The target was a HicB family antitoxin from a type II toxin-antitoxin system of Chloroflexota. Its site was a mainly helical surface where exposed leucines lay among glutamines and acidic side chains.

Target sequence: MPMELSLEEHLAVPYRLVMESFEDVDGEWRRRASYPELPGCTVVGDSAVDVIDELDLLREQLIQQMFESGTPVPIPRPPLRSRPPILDEARLGFVKYLLEKGAISEHENG

The starting binder was a nanobody (VHH): QVQLVESGGGLVQPRGSLRLSCAASGFTFSRAAMSWYRQAPGKEREMVSTIFSVKNPTNYSDSVKGRFTISRDNAKNTVYLHMNSLKPEDTAVYYCNAFFRGQSPWGQGTQVTVSS

Backbone model:
Amino acid sequence: MPMELSLEEHLAVPYRLVMESFEDVDGEWRRRASYPELPGCTVVGDSAVDVIDELDLLREQLIQQMFESGTPVPIPRPPLRSRPPILDEARLGFVKYLLEKGAISEHENG
Amino acid sequence: QVQLVESGGGLVQPRGSLRLSCAASGFTFSRAAMSWYRQAPGKEREMVSTIFSVKNPTNYSDSVKGRFTISRDNAKNTVYLHMNSLKPEDTAVYYCNAFFRGQSPWGQGTQVTVSS
């Protein structure tokens, strides 16, 4: 049987990120960011920070949708090993809050 | 507190219509994907429709395509399911679900019954 990943594991798969700045036909400079290995995972906008944040939302929403519908989620590389919902302590004080849920392999939502 | 409250269910005749609503609070609604699921007696919960937060593309299960329409109103923190051409097999408890940053809270459900 092929290896099946949980939703949590799929969300931890690293996809290739491509980002560029470009001058649009109206003369405005915009940013485009995408994960080419996930079909339809592309965002365009004016702010690089907003575009990356929106791309991350789109990535997880597309993965969740494919997972729930039974559509194969692309796995170009194995999932990163570092993620309970309690993230790397170096990332945020938010990680410390999540650690209070326990050091469980189980992924928890609030 | 995260809350999802469904409404609009009821008893309807075949080929009739209903509109379900899900009022959301306690999270950034505009950044979540919103979904409707349903569960008929003795069956597993199944996805009916999803509307994404980024540019709002929509997906539908094959069993409801062309009959159901999902929409959202971010100003009212509300997602809708417009159900047309209802069939007895659409009878189920309909659940609202949000997905945001790996978290997936659920509503309590609203009953839809389609009977002849």

Nothing was measured in the lab: the structures were computed, and each effect was judged from the predicted interface. Residues are numbered sequentially along each chain, not by an antibody scheme.

At the start, Phe52 in the binder's CDR2 lay across the target's Leu58, Gln61, Leu62 and Gln65. The binder's Ser53 and the backbone of its Arg31 hydrogen-bonded to Gln61, while its Ala33 rested against the same glutamine. In CDR3, Phe99 and Phe100 leaned on the helix, and Arg101 joined Arg31 in pairing with the target's Asp53.

The mutant T50L/G102L underperformed the starting design in silico. Thr50 in CDR2 had only grazed the target's Gln65, as Gly102 in CDR3 had its Leu11 and Glu60. No reliable binding mode emerged with the leucines. They may have been too bulky, or the loop may have needed glycine's backbone freedom.

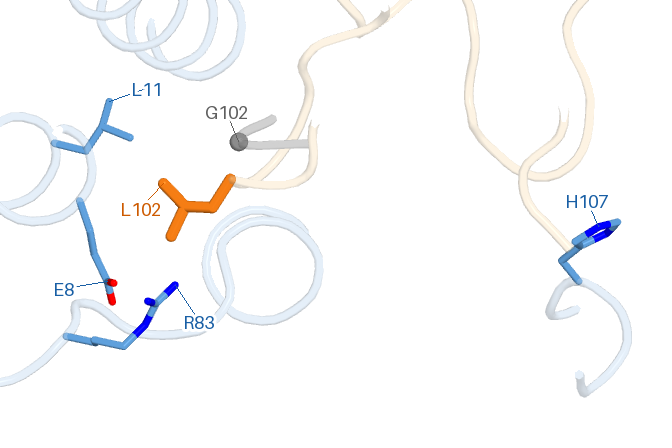
G102L near target Glu8, Leu11, Arg83 and His107, with the old residue in gray, the new one in orange and the target's in blue. The close-ups each come from a single predicted structure, whose polar contacts are dashed; the discussion ignores those that don't recur across predictions.

R31K/F52E came out behind the start in the prediction. Lysine kept the charge that Arg31 in CDR1 had offered the target's Asp53, but glutamate put a carboxylate where a ring had covered the target's Leu58 and Leu62. The complex could not be modelled with confidence, perhaps because burying a charge against leucines is costly.

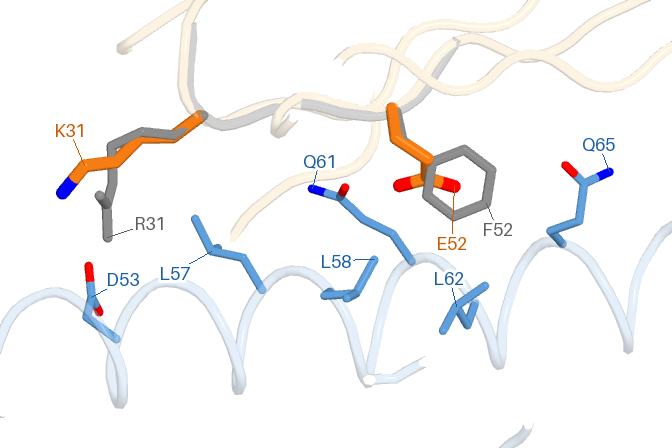
R31K/F52E laid onto the earlier pose, with target Asp53, Leu58, Gln61 and Leu62.

R31W/F52T was a predicted loss against the start. Tryptophan could not reproduce the salt bridge to the target's Asp53, and threonine offered its leucines much less surface than phenylalanine had. Either could explain why the binder found no convincing placement.

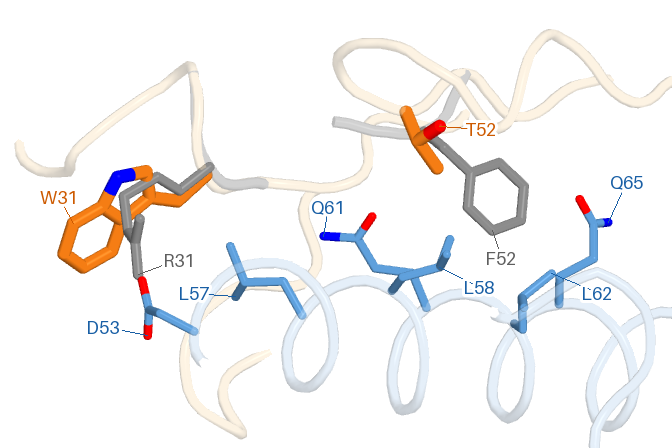
R31W/F52T superimposed on the earlier pose, beside target Asp53, Leu57, Leu58 and Leu62.

P57Q/S104R outperformed the start in silico and became the current lead. Neither original residue had made steady contact. Arg104 in CDR3 now formed a salt bridge with the target's Glu68, Gln57 in CDR2 brushed its Leu62, and the binder's Val54 traded the target's Glu54 for Leu57. The added charge pair was the likeliest cause, though it was not tested alone.

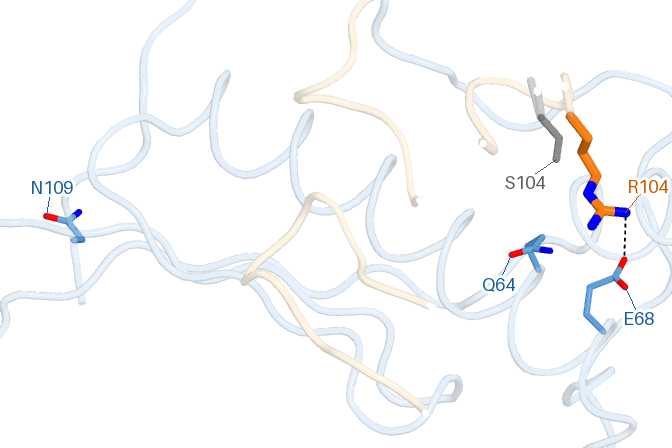
S104R with target Gln64, Glu68 and Asn109.

A33E/F99Y fell far behind the current lead in the prediction. Ala33 in CDR1 had fitted against the target's Gln61, and Phe99 in CDR3 against its Glu60 and Gln64. The mutant gave no trustworthy pose. A larger, negative side chain probably suited this acidic helix poorly, and the tyrosine hydroxyl may have added crowding.

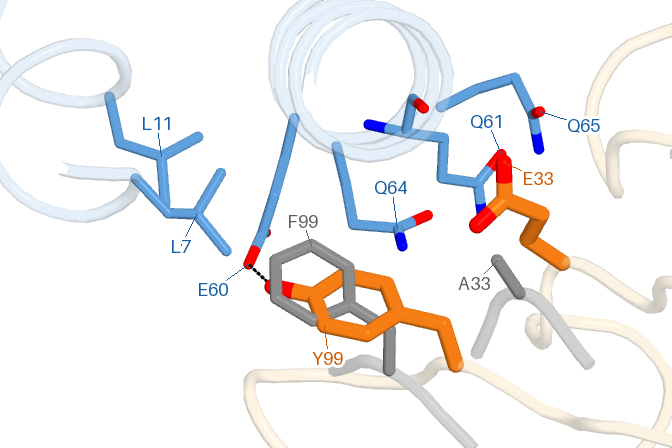
A33E/F99Y among target Leu11, Glu60, Gln61 and Gln64.

A32E/F52M came out about level in the prediction, and the current lead was kept. The binder sat differently: its Met52 lay against the target's Glu54 and Leu58, giving up Gln61, Leu62 and Gln65, while position 32 in CDR1 exchanged a faint touch on Gln61 for one on Glu54. The tie therefore said little about methionine in the original arrangement.

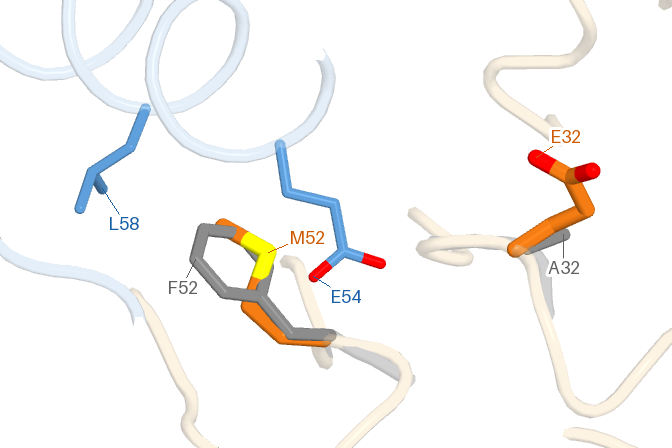
A32E/F52M with target Glu54 and Leu58, the old binder laid onto the new pose.

F52I/K55A was predicted to weaken binding greatly. These CDR2 replacements removed the ring spanning the helix and the lysine that had hydrogen-bonded to the backbone of the target's Thr42. With no dependable model of the new complex, the contacts could not show whether one change or the combination was responsible.

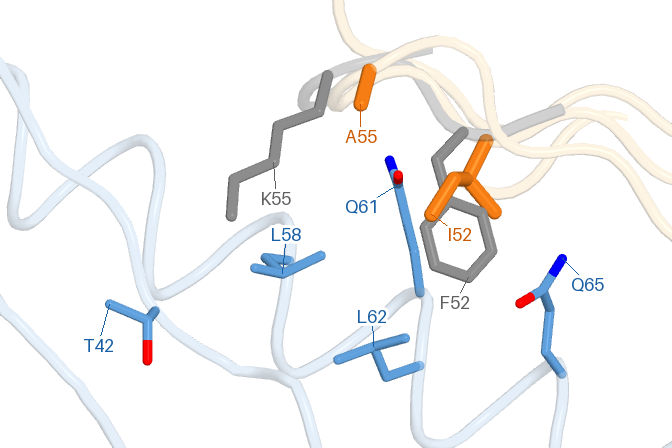
F52I/K55A with target Thr42, Leu58, Gln61, Leu62 and Gln65.

F52Q/V54Y/F100Y/R104K brought a large predicted loss. In CDR2, Phe52 and Val54 had together covered the target's Leu57, Leu58 and Leu62. In CDR3, Phe100 had skimmed Leu57 and Arg104 had paired with the target's Glu68. The mutant's placement was uncertain. Making one CDR2 contact polar while enlarging the other may have spoiled the fit over the leucines.

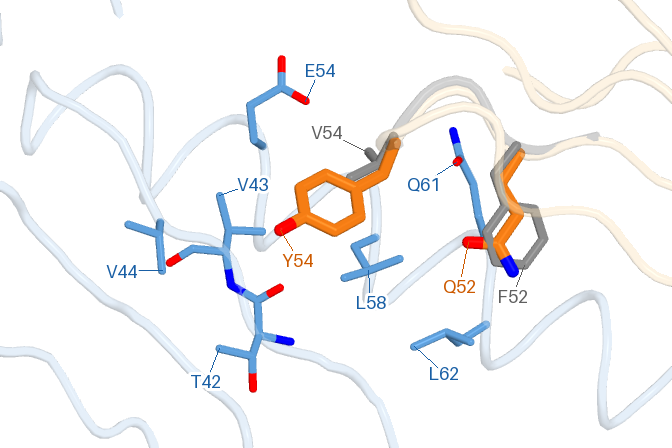
F52Q/V54Y laid onto the earlier pose, near target Thr42, Glu54, Leu58 and Leu62.

A33H/S53V underperformed heavily in silico. Both small binder residues had met the target's Gln61, Ala33 by packing and Ser53 through backbone and side-chain hydrogen bonds. Histidine added bulk and valine removed the hydroxyl. No credible pose remained, suggesting that the space around this glutamine was closely fitted.

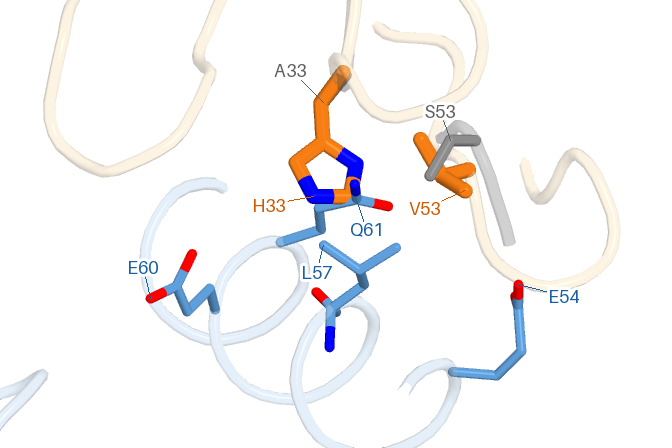
A33H/S53V placed on the earlier pose, with target Glu54, Leu57, Glu60 and Gln61.

F52Q/N59L/F100W/R101L left predicted binding essentially unchanged and was not carried forward. The binder's Arg101 had formed salt bridges with the target's Asp53, Asp56 and Glu60, whereas Leu101 and Trp100 made no lasting contact. The nanobody adopted another pose, with its Gln52 on the target's Glu54 and its Leu59 on Gln61 and Leu62. That repacking may have offset the lost charge pairs.

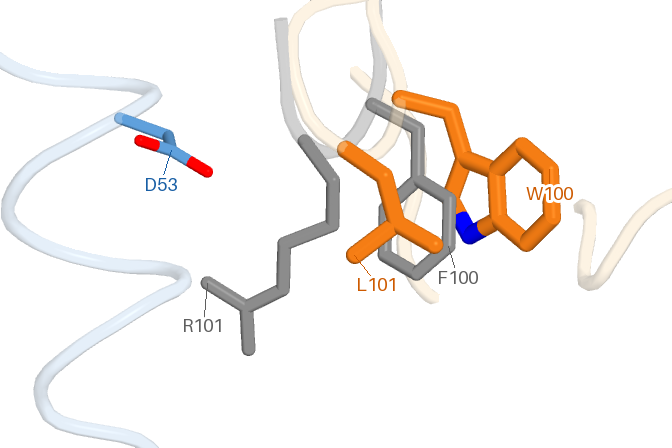
F100W/R101L and target Asp53, with the old binder overlaid on the new pose.

With T50N/F100Y, the design came out ahead in the prediction, and this mutant became the current lead. Tyr100 in CDR3 settled against the target's Leu57, which phenylalanine had only brushed in the previous lead. Asn50 in CDR2 just reached the target's Gln64 and Gln65, where threonine had held no steady contact. Better cover of the leucine and an amide beside the glutamines could both have helped.

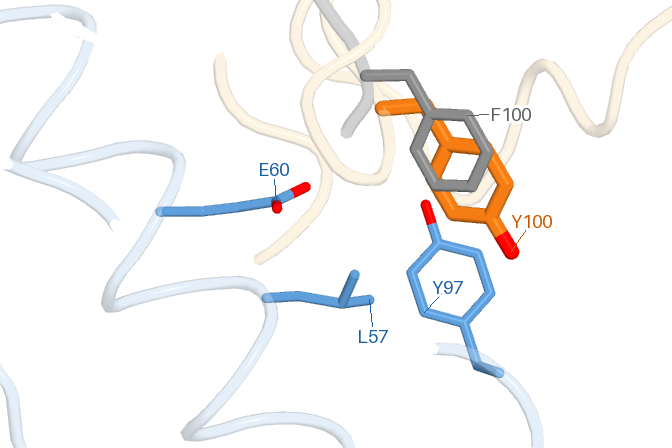
F100Y with target Leu57, Glu60 and Tyr97.

N50T/F52L/S53A/R104S was predicted to weaken binding sharply relative to the current lead. The pose shifted, and the binder's Leu52 kept the target's Leu58 and Leu62 but lost Gln61 and Gln65. Its Ala53 no longer hydrogen-bonded to Gln61, and its Ser104 could not form the salt bridge to Glu68. Packing on the target's Leu57 and Leu11 also diminished. A hydrogen bond from the restored Thr50 to Gln65 was apparently too little compensation.

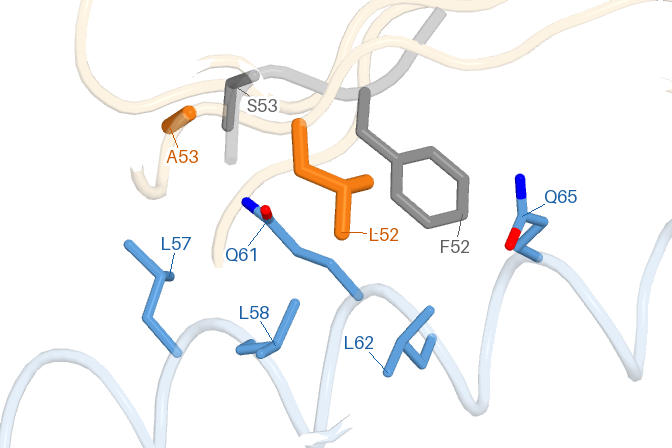
F52L/S53A with target Leu58, Gln61, Leu62 and Gln65.

For S35V/F99W, the predicted loss was large. The binder's Phe99 had nestled among the target's Leu11, Glu60 and Gln64. In a different pose, Trp99 lay on the target's Asp56, Leu57 and Glu60, and Val35 in CDR1 met Leu57, where serine had made no steady contact. The larger ring may not have fitted the old niche, and new contacts did not amount to a better interface.

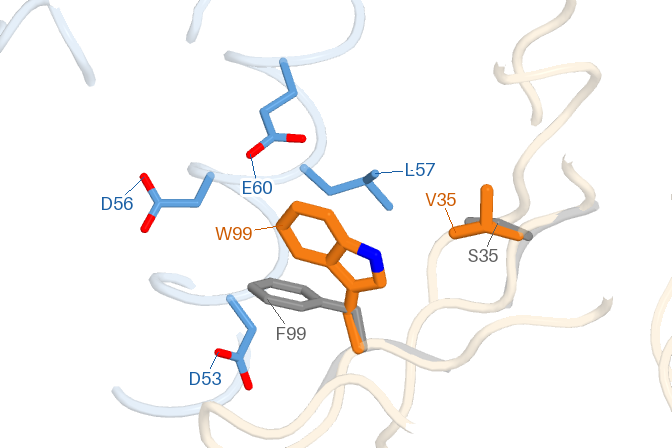
S35V/F99W with target Asp53, Asp56, Leu57 and Glu60, the old binder laid onto the new pose.

A33P/S53D came out far behind in the prediction. Ala33 and Ser53 of the binder had both engaged the target's Gln61, and the mutant could not be placed reliably. Proline may have distorted CDR1, while aspartate brought negative charge toward an already acidic surface.

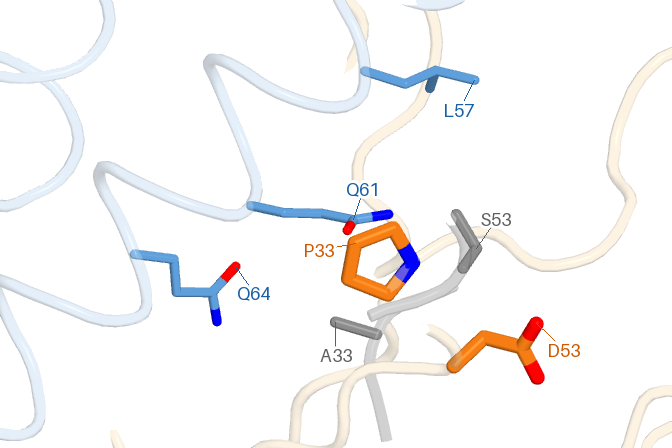
A33P/S53D beside target Leu57, Gln61 and Gln64.

R31V/S53L underperformed the current lead by a wide margin in silico. The binder's Arg31 had paired with the target's Asp53 and lain along its Leu57, while Ser53 in CDR2 had hydrogen-bonded to Gln61. Hydrocarbon side chains could supply neither the charge nor the hydroxyl, a plausible reason why no well-defined complex emerged.

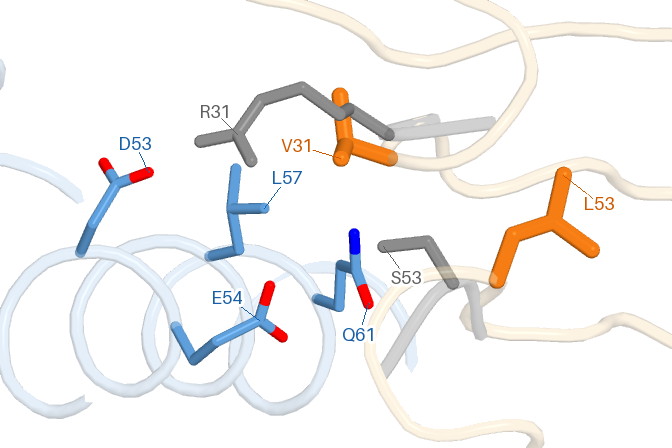
R31V/S53L laid onto the earlier pose, with target Asp53, Glu54, Leu57 and Gln61.

T28D/F52I/N59A/Q103K was predicted to strengthen binding and became the current lead. In CDR2, Ile52 retained the target's Gln61, Leu62 and Gln65 but not Leu58, and Ala59 lay against Gln65 as asparagine had. The binder's Asn50 and Gln57 gained hydrogen bonds to Gln65, perhaps because their smaller neighbours let them approach. Meanwhile its Val54, Lys55 and Arg101 lost their respective contacts with the target's Leu57, Thr42 and Asp56. Positions 28 in CDR1 and 103 in CDR3 made no steady contact before or after. F52I had fared badly alongside K55A, so its effect could not be read apart from the accompanying replacements.

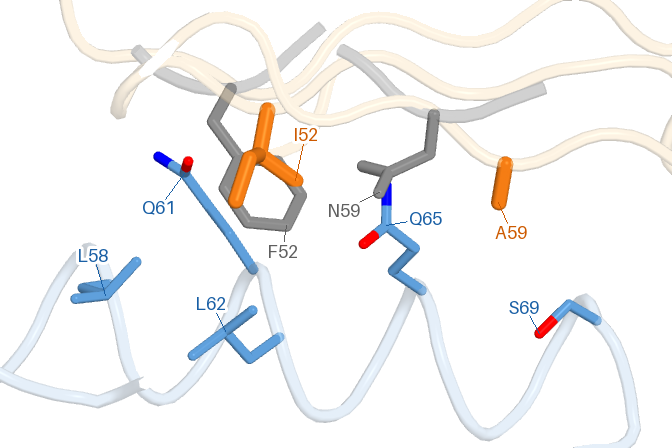
F52I/N59A with target Leu58, Gln61, Leu62, Gln65 and Ser69.

That mutant was the best overall, far ahead of the start in the prediction and with a confidently modelled interface. It carried T28D/T50N/F52I/P57Q/N59A/F100Y/Q103K/S104R.

Final sequence: QVQLVESGGGLVQPRGSLRLSCAASGFDFSRAAMSWYRQAPGKEREMVSNIISVKNQTAYSDSVKGRFTISRDNAKNTVYLHMNSLKPEDTAVYYCNAFYRGKRPWGQGTQVTVSS

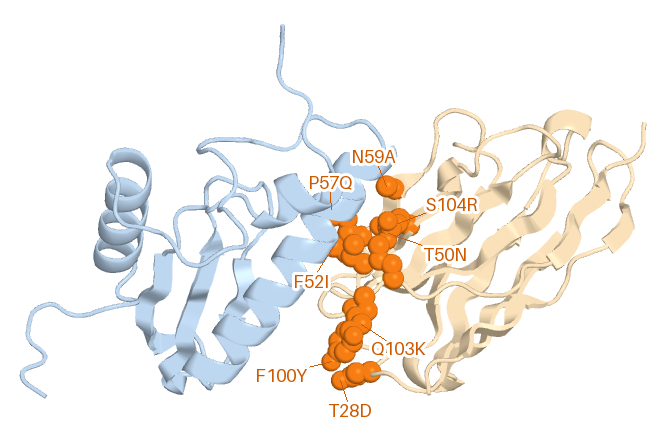
The whole final complex, with the target in pale blue, the binder in pale orange and the side chains that differ from the start as orange spheres.

The predictions favored a binder that fitted closely around the target's Gln61 and Gln65. For Gln61, that meant a small Ala33, a small hydrogen-bonding Ser53 and the backbone of Arg31. For Gln65, it meant amides at binder positions 50 and 57, beside a compact Ala59. The target's Leu57, Leu58 and Leu62 were best covered by the binder's aromatic Tyr100, its Val54 and a hydrophobic residue at 52, while its Phe99 bridged the target's Leu11, Glu60 and Gln64. Positive charge was favored at both ends of the site, with the binder's Arg31 and Arg101 at Asp53 and its Arg104 at Glu68, which framework Tyr37 and Met47 also contacted. The binder's Gly102 offered a backbone hydrogen bond to the target's Glu60.

The predictions disfavored mutants that replaced the binder's Arg31 or Ser53, enlarged its Ala33, Phe99 or Gly102, or gave up its Arg104. Polar residues at binder position 52 at best broke even, and then only in another pose. Because every mutant combined replacements, these preferences remained inferences about the individual positions.